# Minibinder mutations against an anti-sigma factor antagonist

The target was the anti-sigma factor antagonist from Micrococcales.

Target sequence: MAADESGGIALRERTDASVVEVWGEIDVAMRSQAGAALATLLQRDLPVVVDMSGVTFMDSTGIAFLVQLASIGRAEGLAVTMVDPPAAVAEVLDIIGIAEIFDREPAAV

Starting binder sequence: SMREALINLFVAVHQLTPENVEARKDEIREQIREVRREFRGNPEVEELVDILEEMLEELLEVPEEEYDRIASYLSNRALAQLVRAFAAANQ

Here is the predicted structure of the unmutated complex.
Amino acid sequence: MAADESGGIALRERTDASVVEVWGEIDVAMRSQAGAALATLLQRDLPVVVDMSGVTFMDSTGIAFLVQLASIGRAEGLAVTMVDPPAAVAEVLDIIGIAEIFDREPAAV
Amino acid sequence: SMREALINLFVAVHQLTPENVEARKDEIREQIREVRREFRGNPEVEELVDILEEMLEELLEVPEEEYDRIASYLSNRALAQLVRAFAAANQ
């Protein structure tokens, strides 16, 4: 955002949902953006869509963000949809047993 | 279940910020003690809890400008160990 990092996390407000857009390379530089998105989506109390179609790389910071989001969705009863996650990300989520919390939709044709 | 307990503790530690770490430290220390007691004798869980405890205690001591560096380093280790703990449980 302010610094032109090689990726980002931003929440876009829709009337019917919180759309969390995730793009580029996600690393520790995105921790503040991730926290801001989580705070806003909790306050809004609407279904959440995580659009990962623009992600090229995600380290543990990004995975921890997704784990936190899944935990919030379960705890708060918020529907969470994950769009087009990288295969490696999906595999980690499967191993730790939280992939089922996300509804998944592939990117548009 | 073990999955729920470990995920909850992992999340609690990863939600720590310079603004909230002092307020949340005792709650998280209690969660750490509970997980250790419940899963005593599981070396993969014990290692994960050790990393998460180190993360809490380091974040209590470091200046705010060090949070991202410390959190990133320990979070990488914690995630790898979380994966190992669940992979071992699935065997």

All structures and outcomes described here were computed rather than measured, so they remain plausible but untested predictions.

## Round 1: p.Arg3Gln

Arg3, in the binder's first helix, hydrogen-bonded to the backbone of target Ile96 and lay against Gly97. With glutamine in its place, predicted binding improved, and the variant became the current lead. Gln3 bonded to the backbone of both target residues, suggesting that a neutral amide suited this stretch of main chain better than a long, charged side chain.

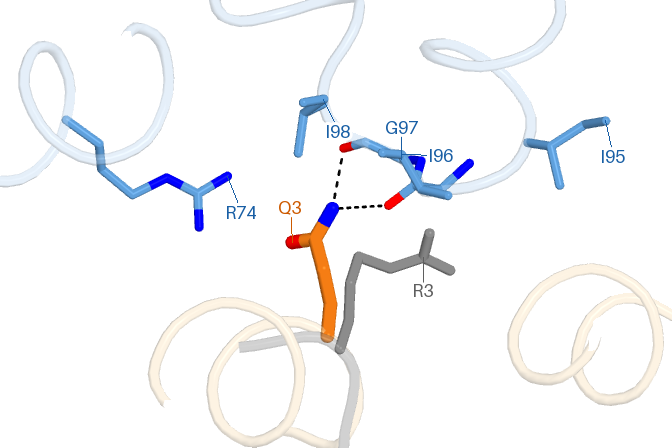
The p.Arg3Gln site, with the old side chain in gray, the new in orange, and target Arg74, Ile95, Ile96, Gly97 and Ile98 in blue. Here and below, any dashes link polar atoms that lie close in one sampled model; a bond that most other predictions lack is treated as absent in the text.

## Round 2: p.Phe10Gln

Glutamine replaced Phe10, whose ring extended from helix 1 onto target Ala64 and Val67. The calculation strongly disfavored the mutation, and it was dropped. The variant could not be placed reliably on the target, probably because a polar amide was a poor substitute for a ring covering nonpolar surface.

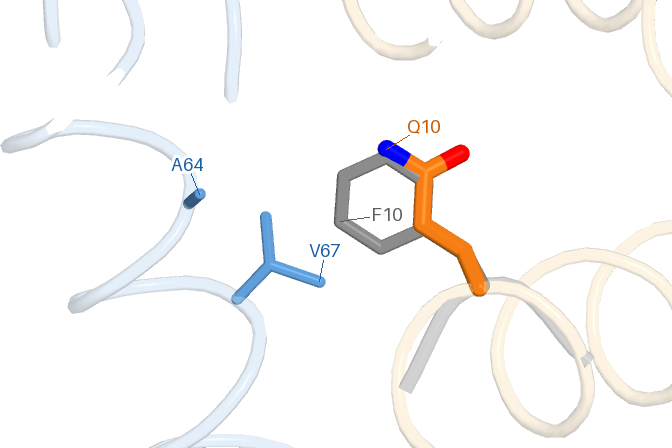
The p.Phe10Gln variant laid onto the earlier design's pose, beside target Ala64 and Val67.

## Round 3: p.Ala71Phe

In binder helix 4, Ala71 only grazed target Arg31. Changing it to phenylalanine gave a far better predicted binder, which took over as the current lead. The ring reached target Thr61, and binder Ser75 gained a hydrogen bond to target Ser60, although binder Ser72 lost contact with target Val28. The larger side chain presumably filled space that alanine had left empty.

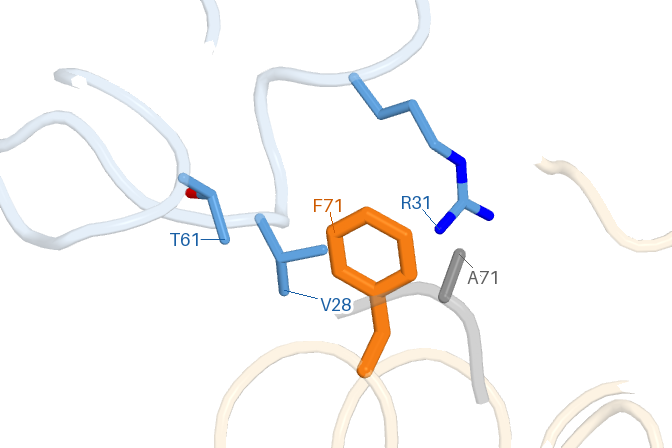
Mutation p.Ala71Phe with target Val28, Arg31 and Thr61.

## Round 4: p.His14Val

His14 of helix 1, which rested on target Ala64, was changed to valine. The result was inferior by the score, so histidine stayed. Valine still touched Ala64, new hydrogen bonds appeared elsewhere, and binder Phe71 shifted from target Thr61 to Arg31. These contacts did not readily explain the decline, though valine's weak helix propensity may have contributed.

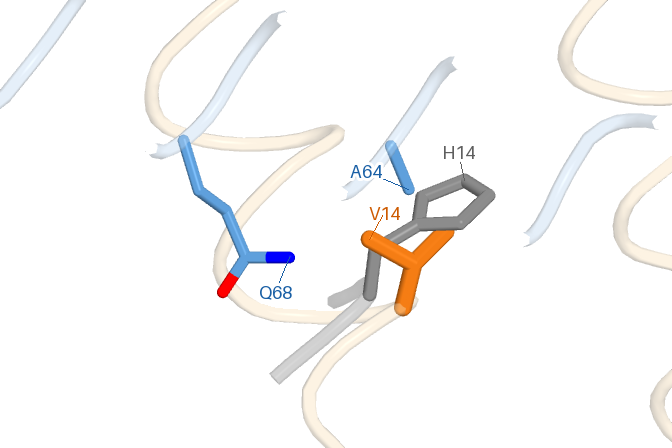
Mutation p.His14Val with target Ala64 and Gln68.

## Round 5: p.Tyr67Phe

This mutation removed the hydroxyl from binder Tyr67, a helix 4 residue leaning on target Arg31. Predicted binding was essentially unchanged, and the current lead kept its tyrosine. Phenylalanine made only glancing contact with Arg31, so neither the hydroxyl nor the closer packing seemed to matter much.

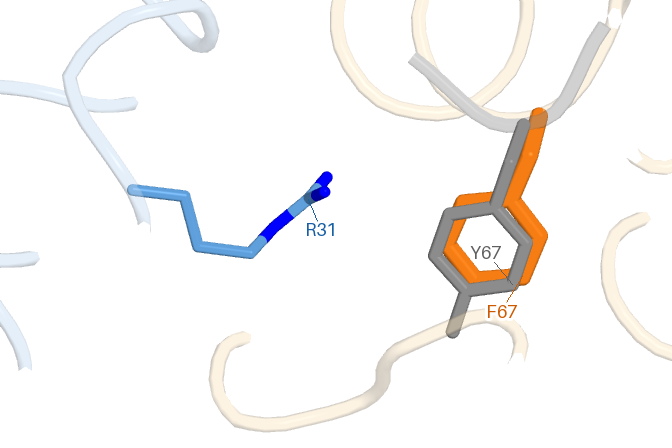
Mutation p.Tyr67Phe beside target Arg31.

## Round 6: p.Phe10His and p.Leu82Val

Histidine replaced Phe10 in helix 1 and valine replaced Leu82 in helix 4, residues that had covered target Ala64 and Ile96, respectively. Predicted affinity was much lower, and neither was kept. His10 scarcely reached Ala64, while Val82 had no persistent partner. A more polar ring and a shorter aliphatic chain had probably weakened two hydrophobic contacts, but their shares of the loss could not be separated.

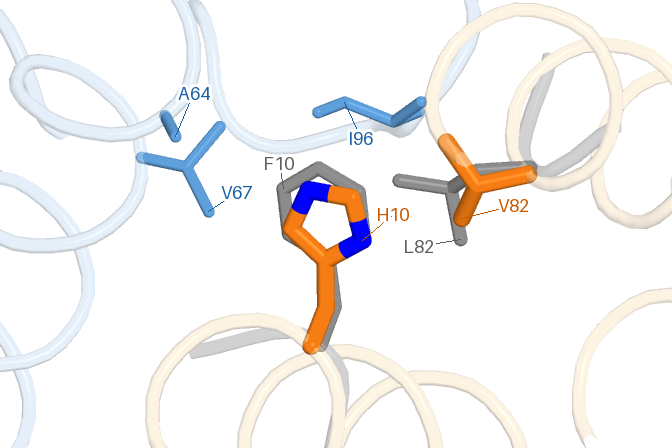
Mutations p.Phe10His and p.Leu82Val with target Ala64, Val67 and Ile96.

## Round 7: p.Gln15Val and p.Asn76Thr

Gln15 in helix 1, which brushed target Gln68, became valine, while Asn76 in helix 4, whose backbone hydrogen-bonded to target Ser60, became threonine. This much poorer predicted binder was set aside. Yet Val15 settled against Gln68, and Thr76 kept the backbone bond and added another to Ser60, so the contacts offered no explanation. Placing two beta-branched residues in helices was one possible cost.

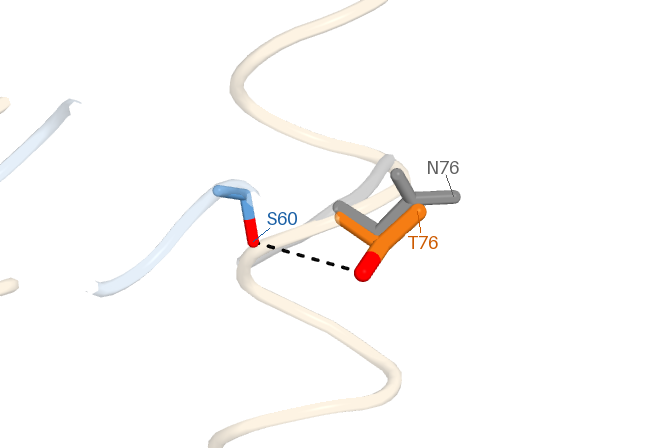
Mutation p.Asn76Thr beside target Ser60.

## Round 8: p.Ile70Val and p.Ser75Gly

Two helix 4 residues were trimmed: Ile70, which had no lasting target contact, to valine, and Ser75, which hydrogen-bonded to target Ser60, to glycine. The pair was favored by the calculation and entered the current lead.

Val70 stayed clear of the target and Gly75 only skimmed Ser60, but binder His14 now lay against that serine and hydrogen-bonded to it. Binder Phe71 traded target Thr61 for Val28, while binder Gln3 and Ile7 lost their respective contacts with target Arg74 and Ile98. Removing the Ser75 side chain may have made room for His14, although neither mutation was tested alone.

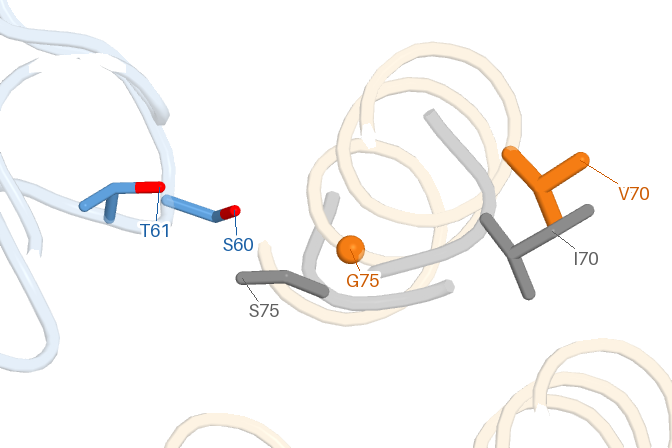
Mutations p.Ser75Gly and p.Ile70Val with target Ser60 and Thr61.

## Round 9: p.Val83Ile

Val83 of helix 4, nestled against target Val92 and Ile95, was enlarged to isoleucine. Predicted affinity hardly moved, and valine was retained. Isoleucine met the same two residues, so its extra carbon apparently added little.

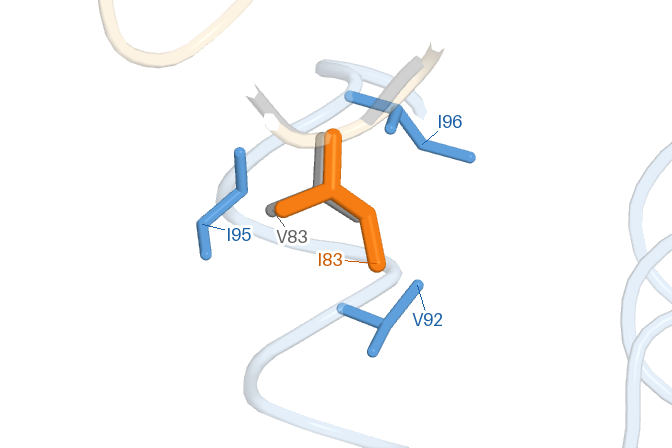
Mutation p.Val83Ile with target Val92, Ile95 and Ile96.

## Round 10: p.Gln3Tyr

Tyrosine was tried in place of binder Gln3, the hydrogen-bonding partner of the target backbone at Ile96 and Gly97. Predicted binding was reduced, leaving the current lead as it was. Tyr3 found no stable contact, and a new salt bridge between binder Glu4 and target Arg74 seemingly could not repay the lost backbone bonds.

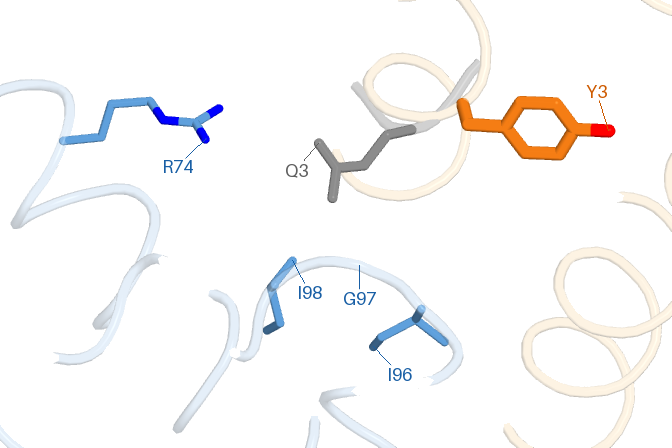
Mutation p.Gln3Tyr with target Arg74, Ile96, Gly97 and Ile98.

## Round 11: p.Val83Ala

Here binder Val83, still against target Val92 and Ile95, was cut back to alanine. The variant was disfavored by the calculation and discarded. Ala83 lost Val92 and only lightly touched target Ile95 and Ile96. Given that isoleucine had been tolerated, this hydrophobic patch appeared to need at least the bulk of valine.

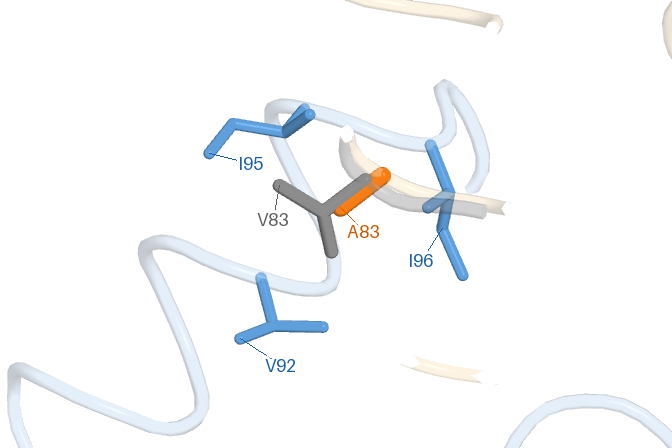
Mutation p.Val83Ala with target Val92, Ile95 and Ile96.

## Round 12: p.Leu82Tyr

Binder Leu82, which sat against target Ile96, became tyrosine. By the score this was far inferior, and leucine remained. Tyr82 still contacted Ile96, but binder Gln3 lost its bond to target Gly97, binder Asp68 its salt bridge to target Arg31, and binder Phe71 its contact with target Val28. Despite new hydrogen bonds from binder His14 and Asn76, the bulky ring had probably pushed the interface into a poorer fit.

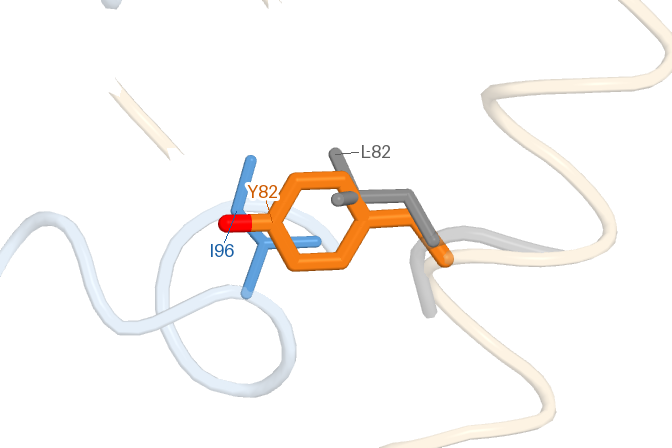
Mutation p.Leu82Tyr beside target Ile96.

## Round 13: p.Leu16Arg and p.Leu79Phe

Arginine replaced Leu16, a binder loop residue just reaching target Arg31, and phenylalanine replaced Leu79, which lay on target Ser60 and Ile63 from helix 4. Predicted binding was sharply reduced, and both were dropped. Arg16 held no regular contact. Phe79 added target Val92, but binder His14 left Ser60 and binder Gln3 lost its bond to target Ile96. Crowding by the ring, repulsion between the arginines, or both could have been responsible.

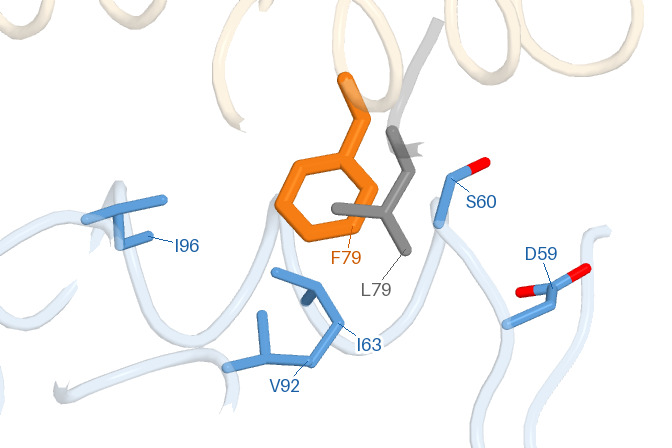
Mutation p.Leu79Phe with target Asp59, Ser60, Ile63, Val92 and Ile96.

## Round 14: p.Ile7Leu

Ile7 of helix 1, in contact with target Val67, was exchanged for its isomer leucine. Predicted affinity was higher, making this variant the current lead. Leu7 kept Val67 and also reached target Ile96. Moving the branch point outward probably let the same volume bridge two hydrophobic residues, and leucine also tends to suit helices better.

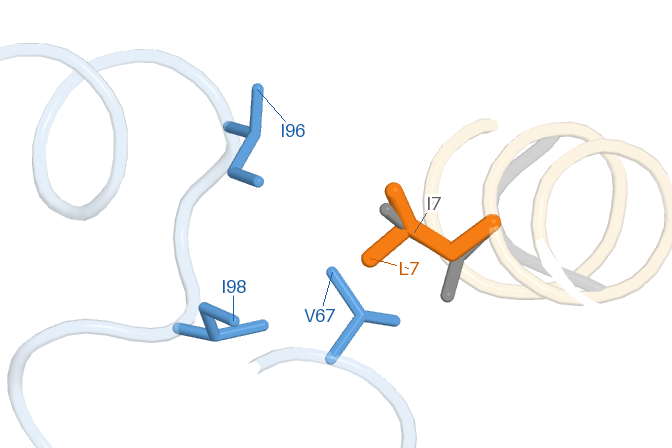
Mutation p.Ile7Leu with target Val67, Ile96 and Ile98.

## Round 15: p.Gln3Ile and p.Leu16Met

Binder Gln3, bonded to the target backbone at Ile96 and Gly97, became isoleucine, and binder Leu16, at the fringe of target Arg31, became methionine. Together they made a poorer predicted binder and were not carried forward. Ile3 merely rested on Gly97, the Met16 backbone bonded to Arg31, and binder Asn76 lost contact with target Asp59. Losing the glutamine's bonds was a plausible cause, as in round 10, though the pairing left this uncertain.

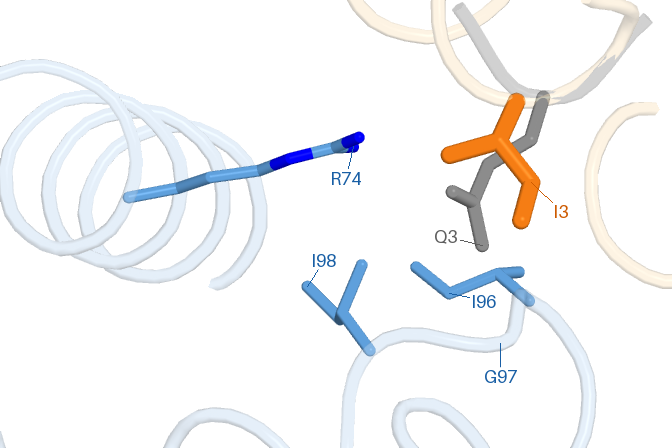
Mutation p.Gln3Ile with target Arg74, Ile96, Gly97 and Ile98.

## Round 16: p.Phe86Met

Methionine replaced Phe86, which covered target Ile95 and Ile96 from late in helix 4. The calculation showed no real preference, so phenylalanine stayed. Met86 covered the same pair, and binder Gln3 gained some packing against target Gly97. A sizeable nonpolar side chain seemed sufficient here, aromatic or not.

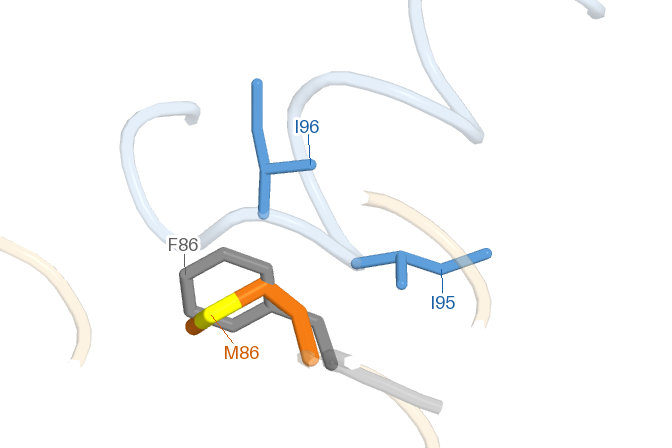
Mutation p.Phe86Met with target Ile95 and Ile96.

## Round 17: p.Leu7Trp

Binder Leu7, bridging target Val67 and Ile96, was changed to tryptophan. Predicted affinity was lower, and the mutation was rejected. Trp7 spread over target Val67, Gly97, Ile98 and Ile101 and hydrogen-bonded to the Ile96 backbone, while binder His14 and Leu16 also gained contacts. However, binder Gln3 lost both backbone bonds and binder Asn76 left target Asp59, so the indole may have displaced more useful interactions than it supplied.

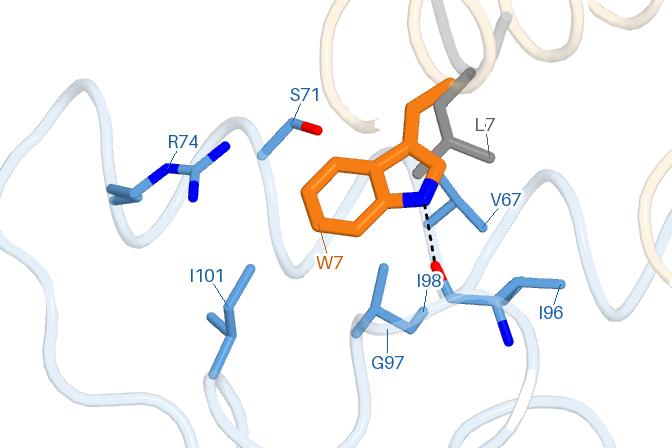
Mutation p.Leu7Trp with target Val67, Ser71, Arg74, Ile96, Gly97, Ile98 and Ile101.

## The design with p.Arg3Gln, p.Ile7Leu, p.Ile70Val, p.Ala71Phe and p.Ser75Gly

The best design overall was the round 14 variant, a far better predicted binder than the start, with a confidently modelled interface.

Its sequence: SMQEALLNLFVAVHQLTPENVEARKDEIREQIREVRREFRGNPEVEELVDILEEMLEELLEVPEEEYDRVFSYLGNRALAQLVRAFAAANQ

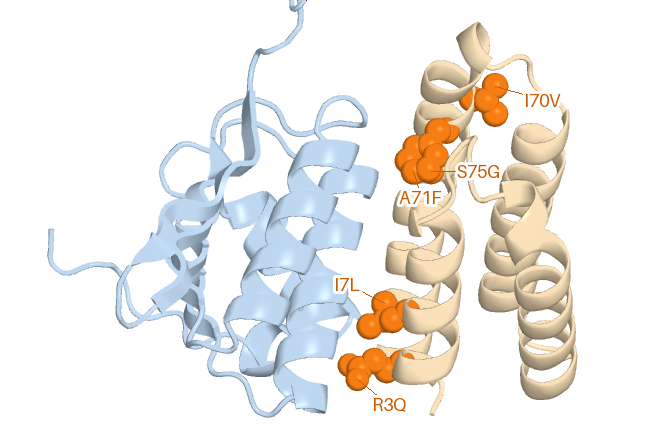
The whole final complex, with the target in pale blue, the binder in pale orange, and side chains that differ from the start as orange spheres.

## What the predictions favored against this target

The predictions favored closely fitted hydrophobic side chains on two binder helices. From helix 1, Leu7, Phe10 and Val11 covered target Ala64, Val67, Gln68 and Ile96. From helix 4, Leu79 met target Ser60 and Ile63, while binder Leu82, Val83 and Phe86 covered target Val92, Ile95 and Ile96. Binder position 83 accepted valine or isoleucine, and position 86 phenylalanine or methionine. The largest gain came from phenylalanine at binder position 71, which ended up against target Val28 and Arg31.

Polar contacts bordered this core. Glutamine was preferred at binder position 3, where it bonded to the target backbone at Ile96 and Gly97. Binder His14, Asn76 and the Gly75 backbone converged on target Ser60, and binder Asp68 paired with target Arg31.

The calculation argued against glutamine at binder position 10, valine at 14, alanine at 83, and large aromatics at 3, 7 and 82. The disfavored double mutations counted only against their combinations. Added contacts alone were a poor guide: bulk seemed to help where there was room for it, and to cost predicted affinity where it disturbed the surrounding hydrogen bonds and salt bridge.